Q: The target is UPF0178 protein Exig_1155, from Bacillota: MKIWIDADGCPVVDLTIRLSRGYEVFLVCDTAHQFNRAGATTITIGQGHDAVDFAIVNRMAPGDIVVTQDYGLAALALARKGQAIDQNGRVFTNENIDFLLHTRHVGQEIRRAGGRTKGPKKRTRQEDASFEQSFSRLLTEKTD

The starting design is a 64-residue minibinder: SIELERFLERQQPKVGLHGALDKMVDFLFLKLKEEGIKDPKKIKKRFREYRKIFNEFVQRVLNQ

The two are predicted to dock like this:
């Protein structure tokens, strides 16, 4: 089982590495951002439409865990029979991803009509704890 | 649905797999609007059907 981190804008890189001792951890980022961390292998991908997404999905195997806030990458990870979790500890499943993609589509329509969606909130200790709890559970489950 | 599969085959070379997913969602909502489907249970069922086809498509692209 390998751990894939969509590293650009991810606030849980160091926490994920710490929790993933004994696993192969990959940090996947574009060339505009240099990531080096002990305990992880950095894969730097050239800029382009969805280059990071393709790099992860093409390399991953069933049962691998993808850490991302991108619903599209999460859906692709699930299509590969992998697991996906966001920075707040939400585990993506085939049951919840459809609703999240629907919500993203509606948000895009609101912005096209001139409306606005609420921006990101400041990260809290509770979000770190939620991620740690959920991510640690994924590590201890057998690969599906 | 052969229509969705052919649509995905046309889109994926242009926009990649993530783009093809986005196009599938757009296509789904256009079809729901054309058919007048507003029932949340029917929308959820249609979404699940489309996602199954998309997931099989992803496997075919990456196994090629």
């Amino acid at each position: 089982m390998k751990i894939w981190i969509d590293a650009d804008g991810c606030p849980v890189v160091d926490l994920t590495i710490r929790l993933s001792r004994g696993y192969e951890v990959f940090l996947v980022c574009d060339t505009a951002h240099q990531f080096n961390r002990a305990g992880a292998t950095t894969i730097t991908i050239g800029q382009g439409h969805d280059a990071v997404d393709f790099a992860i999905v093409n390399r991953m195997a069933p049962g691998d865990i993808v850490v991302t806030q991108d619903y599209g990458l999460a859906a692709l990870a699930l299509a590969r029979k992998g697991q996906a979790i966001d920075q707040n500890g939400r585990v993506f499943t085939n049951e919840n991803i459809d609703f999240l993609l629907h919500t993203r589509h509606v948000g895009q329509e609101i912005r096209r009509a001139g409306g606005r969606t609420k921006g990101p909130k400041k990260r809290t200790r509770q979000e770190d704890a939620s991620f740690e709890q959920s991510f640690s559970r994924l590590l201890t489950e057998k690969t599906d | 649905s052969i229509e969705l599969e052919r649509f995905l085959e046309r889109q994926q070379p242009k926009v990649g797999l993530h783009g093809a997913l986005d196009k599938m969602v757009d296509f789904l909502f256009l079809k729901l609007k054309e058919e007048g489907i507003k029932d949340p249970k029917k929308i959820k069922k249609r979404f699940r059907e489309y996602r199954k086809i998309f997931n099989e498509f992803v496997q075919r692209v990456l196994n090629q």

How does it sit?

A: Its second helix sets H18 against target D50, D53 and R104, and lays L21, V25 and F29 along target L101, H102 and H105. Its third helix runs from target D98 past L76 and A79 to R80. All structures and outcomes here are computed predictions, untested by experiment.

Q: Each candidate is compared with the parent sequence, the best design so far. What about V15I with H18R? V15 grazes target D50, and H18 hydrogen-bonds to target D50, D53 and R104.

A: The pair is a predicted loss. R18 forms salt bridges with target D53 and D70, but I15 has no steady partner, and binder L17 leaves target L76. Arginine's bulk may shift the helix.

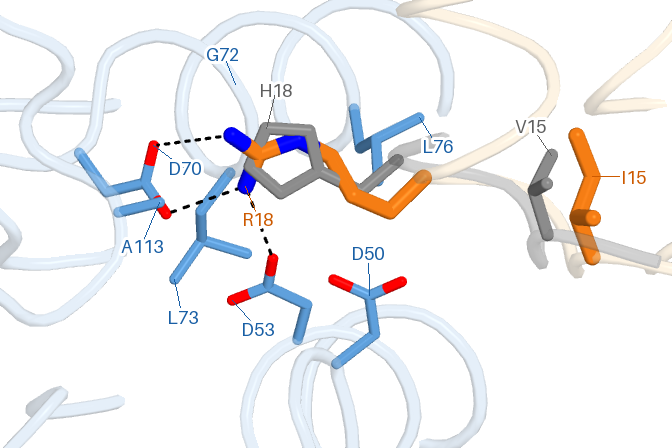
V15I and H18R near target D50, D53 and D70, with old side chains gray, new ones orange and target residues blue. Dashes in these pictures mark polar contacts in a single prediction; the text follows the consensus of the predictions, so the two can differ.

Q: And V58F, where valine rests on target A79?

A: The modelled interaction gets far weaker, and the binder has no reliable placement. The ring probably needs more room than this spot offers.

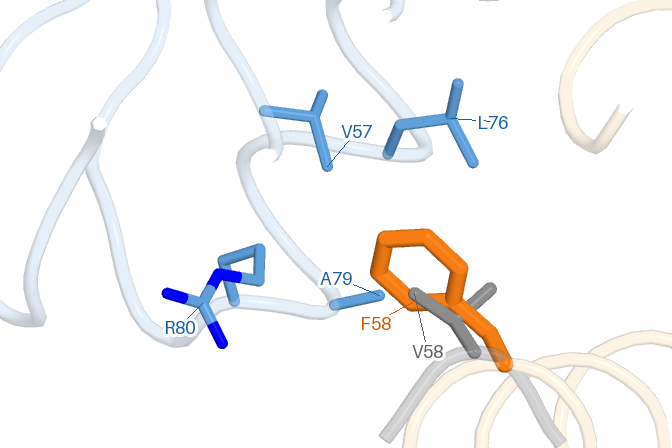
V58F beside target V57, L76, A79 and R80.

Q: N55 also touches target A79, while N63 brushes target R80. What do N55I and N63Y do together?

A: They bring a large predicted loss. The pose becomes uncertain, and neither mutation can be singled out.

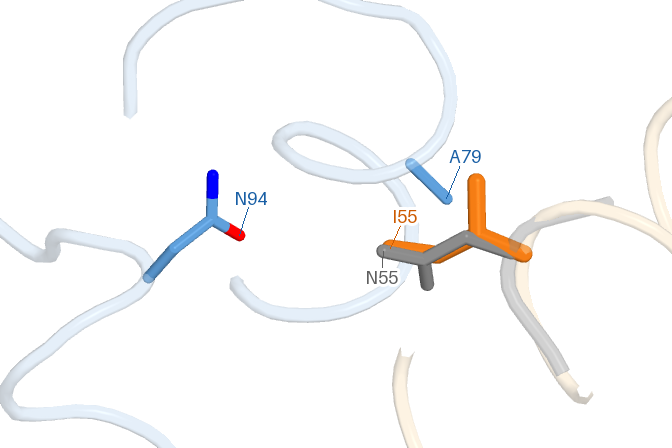
N55I, overlaid on the parent's pose, near target A79 and N94.

Q: What about N55D alone, at that contact with target A79?

A: It is predicted to be very damaging here. D55 keeps the contact, but H18 loses hydrogen bonds to target D50 and R104, and binder R51 loses its bond to target N94. The added charge may disturb how the binder sits.

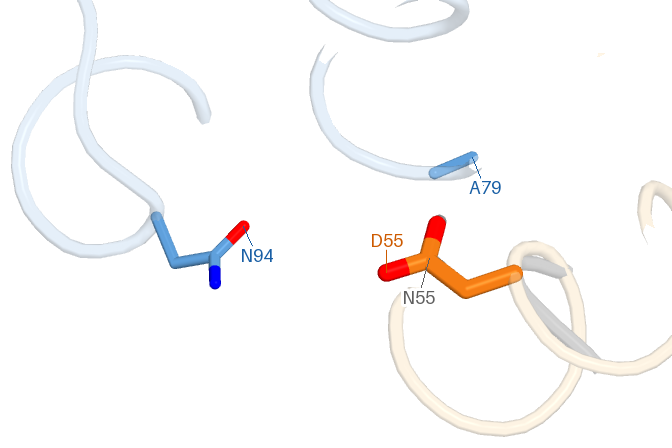
N55D beside target A79 and N94.

Q: How does V15L fare, given that valine only skims target D50?

A: The modelled interaction weakens. Leucine skims the same residue, so the contacts don't explain why.

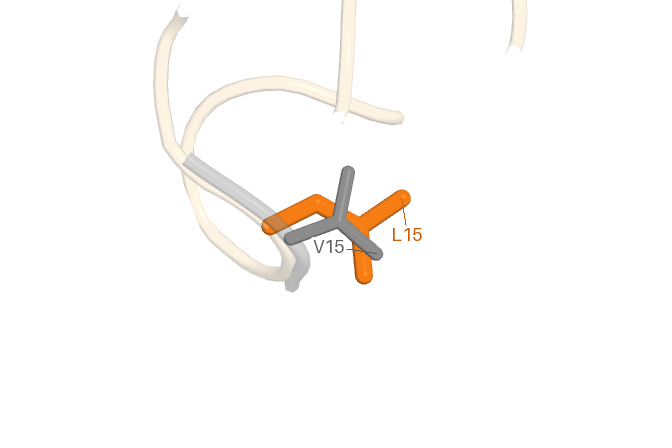
V15L, with no target residue close enough to draw.

Q: R48 makes slight contact with target D98. What happens with R48K?

A: It gives a predicted gain and enters the parent sequence. Lysine's contact is equally faint, and binder D26 comes near the like-charged target E109, neither of which accounts for the improvement.

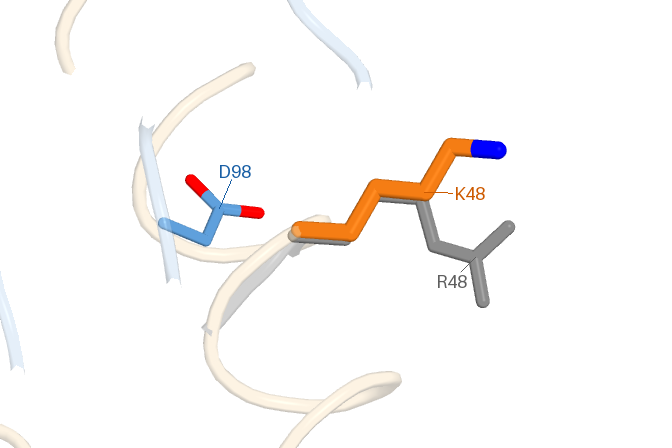
R48K near target D98.

Q: F29 lies against target H102 and H105, and L62 against target V57 and R80. What of F29Q with L62E?

A: The predicted loss is large, with no dependable pose. Making both side chains polar probably sacrifices hydrophobic packing, though their effects can't be separated.

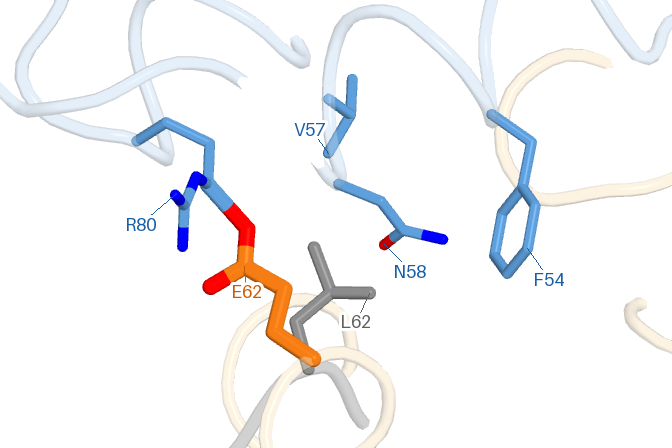
L62E beside target F54, V57, N58 and R80.

Q: And H18D? In this parent, histidine touches target D50 and G72 and hydrogen-bonds to target D53 and R104.

A: That is predicted to be highly damaging, and the binder can't be placed confidently. A carboxylate is probably repelled by target D50, D53 and D70.

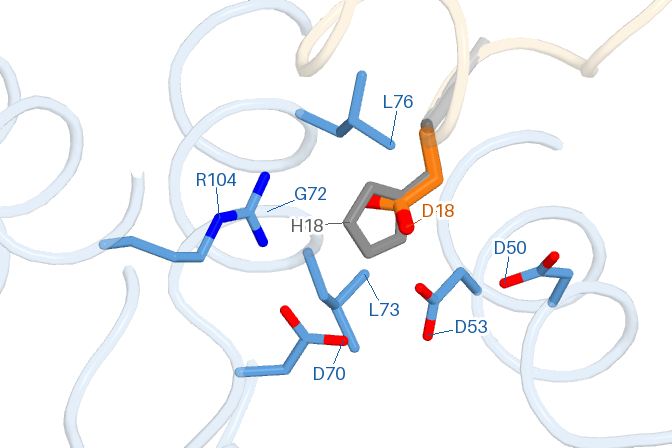
H18D among target D50, D53, D70 and R104.

Q: L21 nestles against target G72 and L101. What does L21I do?

A: It makes the modelled interaction much weaker. Isoleucine keeps those contacts and adds target L76, but H18 loses its bond to target R104. Branching close to the backbone may alter a snug fit.

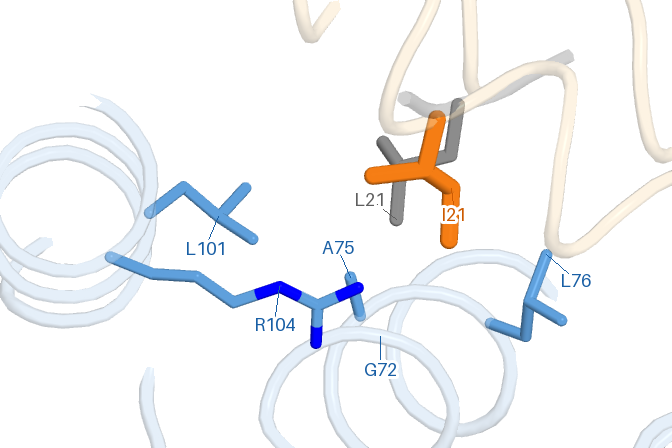
L21I near target G72, L76 and L101.

Q: And L21F, at the same spot between target G72 and L101?

A: A large predicted loss follows, with no settled pose. The space seems to suit leucine's shape better than a broad, rigid ring.

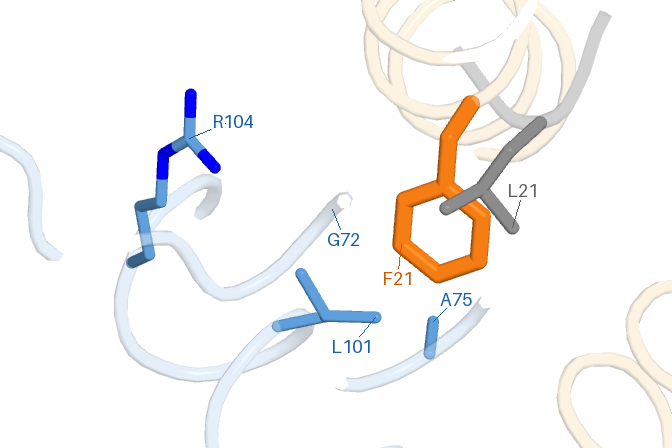
L21F near target G72, A75 and L101.

Q: What if H18R comes alone, replacing the histidine bonded to target D53 and R104?

A: The modelled interaction gets weaker. Arginine pairs with target D53 and D70 but sits near the positive target R104, while binder R51 slips off target I97. Repulsion may offset the salt bridges.

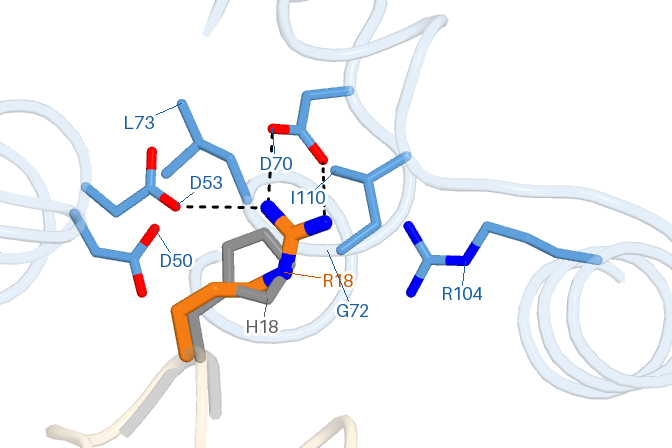
H18R among target D50, D53, D70 and R104.

Q: How about K48N with R51A? K48 hardly reaches target D98, whereas R51 forms a salt bridge with it, hydrogen-bonds to target N94 and touches target I97.

A: This candidate is predicted to be very damaging, and its placement is unclear. Alanine can't supply arginine's charge or hydrogen bonds, a plausible cause, though K48N may contribute.

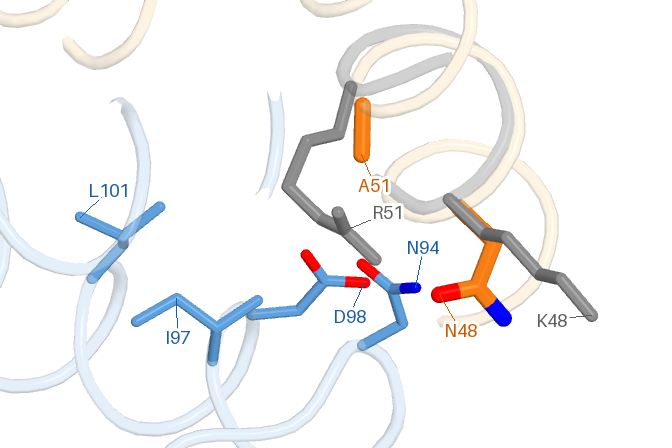
K48N and R51A, overlaid on the parent's pose, near target N94, I97 and D98.

Q: D22 has a salt bridge to target R104. What comes of D22F?

A: The modelled interaction gets stronger, so D22F joins R48K in the parent sequence. The ring lies against target Y71, G72, L101 and R104, and burying that surface apparently outweighs the lost charge pair. H18 now bonds to target D70 instead of D53 and R104, V25 reaches target L101, and binder K44 pairs with target E95.

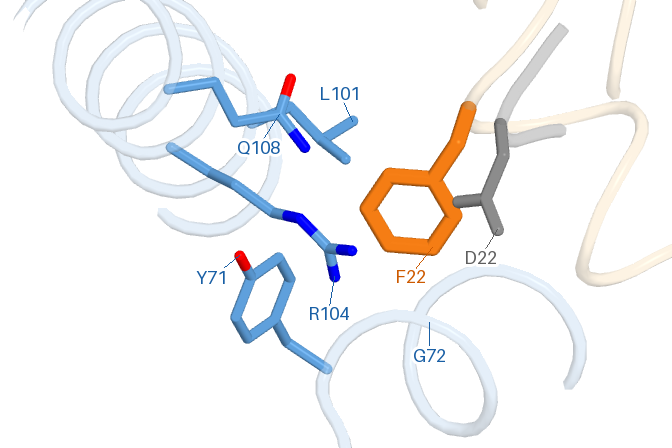
D22F beside target Y71, G72, L101 and R104.

Q: Binder F54 touches target L76, and binder L62 now meets target F54, V57, N58 and R80. What about F54Y with L62W?

A: Together they give a large predicted loss and no trustworthy pose. Either the added hydroxyl or the bulky tryptophan could crowd the third helix's contact face.

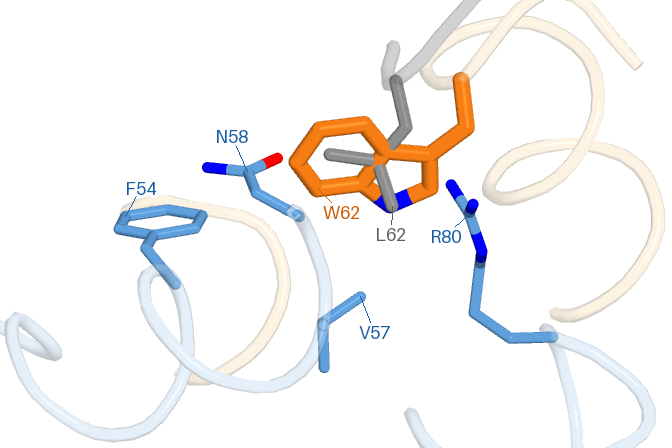
L62W near target F54, V57, N58 and R80.

Q: And L21F with R51L? L21 contacts target G72 and L101, and R51 bonds to target N94 and D98.

A: The modelled interaction is far weaker, with the pose unresolved. L21F alone is already damaging in an earlier parent, so the cost of removing R51's polar contacts is unclear.

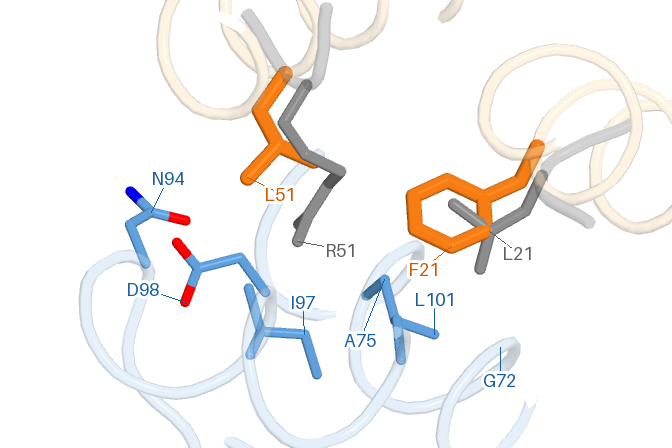
L21F and R51L near target G72, N94, D98 and L101.

Q: K44 has its salt bridge to target E95, and L62 its patch around target V57. How do K44N and L62Y fare?

A: They are predicted to be strongly damaging. Y62 hydrogen-bonds to target N58 but leaves target F54, and N44 has no lasting contact. Binder F22 also loses target Y71, and V25 loses target L101. The new bonding probably can't repay the lost packing and salt bridge.

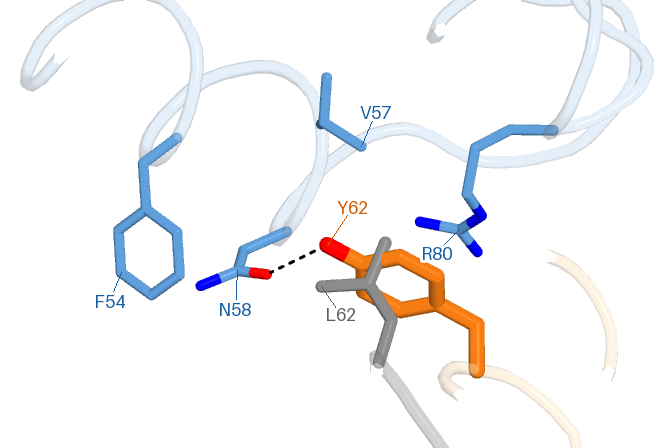
L62Y beside target F54, V57, N58 and R80.

Q: What about L21Y with F22V? Both current residues touch target G72 and L101, and F22 also meets target Y71 and R104.

A: The result is a large predicted loss without a reliable pose. Tyrosine may overfill one site while valine underfills its neighbour.

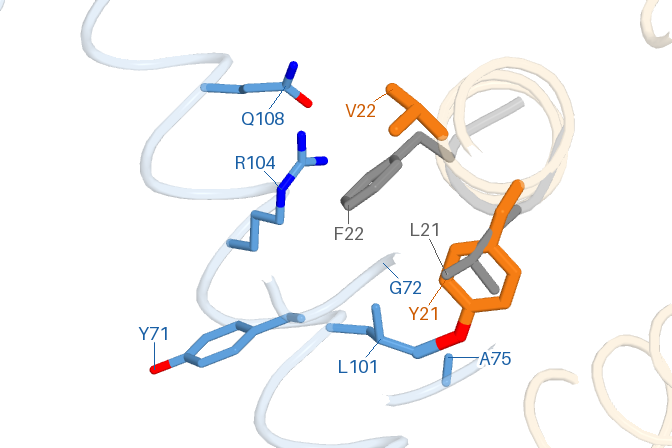
L21Y and F22V near target Y71, G72, L101 and R104.

Q: H18 bonds to target D70 and touches target G72, while F47 lies on target D98, L101 and H102. What do H18K and F47M do?

A: The pair is predicted to be advantageous, and both enter the parent sequence. K18 forms salt bridges with target D50, D53 and D70, and M47 keeps phenylalanine's partners. Lysine's compact charged tip may fit this acidic cluster better than arginine's, though neither mutation is assessed alone.

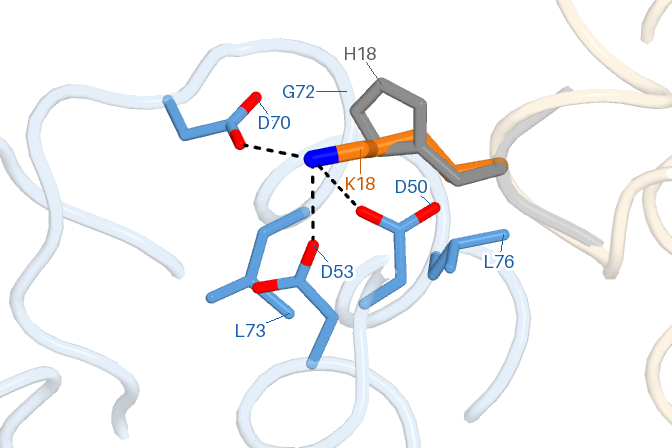
H18K among target D50, D53, D70 and G72.

Q: What does N55D do in this parent, where asparagine still rests on target A79?

A: It is predicted to be tolerated, with essentially no change, so the parent keeps N55. Aspartate holds the same contact. Its earlier cost seems to depend on the surrounding design, perhaps on H18's easily disturbed hydrogen bonds.

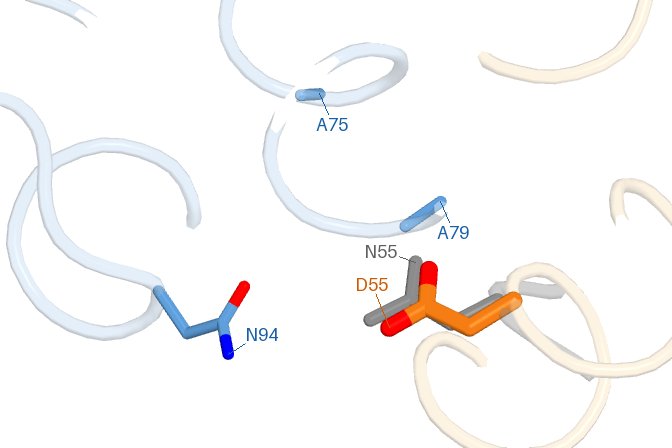
N55D near target A75, A79 and N94.

Q: Which design comes out best overall?

A: The one carrying H18K, D22F, F47M and R48K, a large predicted gain over the start with a confidently modelled interface: SIELERFLERQQPKVGLKGALFKMVDFLFLKLKEEGIKDPKKIKKRMKEYRKIFNEFVQRVLNQ

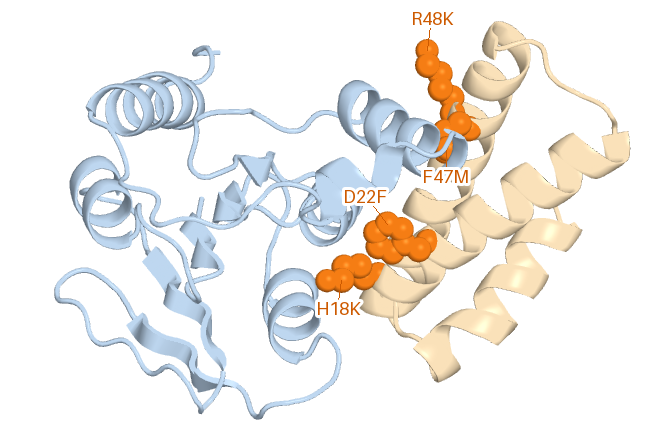
The whole final complex, with the target pale blue, the binder pale orange and side chains that differ from the start as orange spheres.

Q: So what does this target want from a binder?

A: On the second helix, the predictions favor lysine at 18, facing target D50, D53 and D70, although its gain comes paired with F47M. Beside it they favor leucine at 21 and phenylalanine at 22, covering target Y71, L101 and R104, with F29 against target H102 and H105.

On the third helix, the favored design has methionine at 47 against target L101, lysine at the peripheral position 48, and arginine at 51 for target N94 and D98. Binder F54, V58 and L62 supply hydrophobic packing on target L76, A79 and V57. Support for positions 29, 51, 54 and 62 comes only from contacts and paired mutations.

The predictions argue against aspartate or arginine at 18, isoleucine or rings at 21, leucine at 15 and phenylalanine at 58. Candidates with glutamate or large aromatics at 62 also fare poorly, and aspartate at 55 is neutral at best. An added salt bridge or larger side chain appears to help only where the surrounding packing can accommodate it.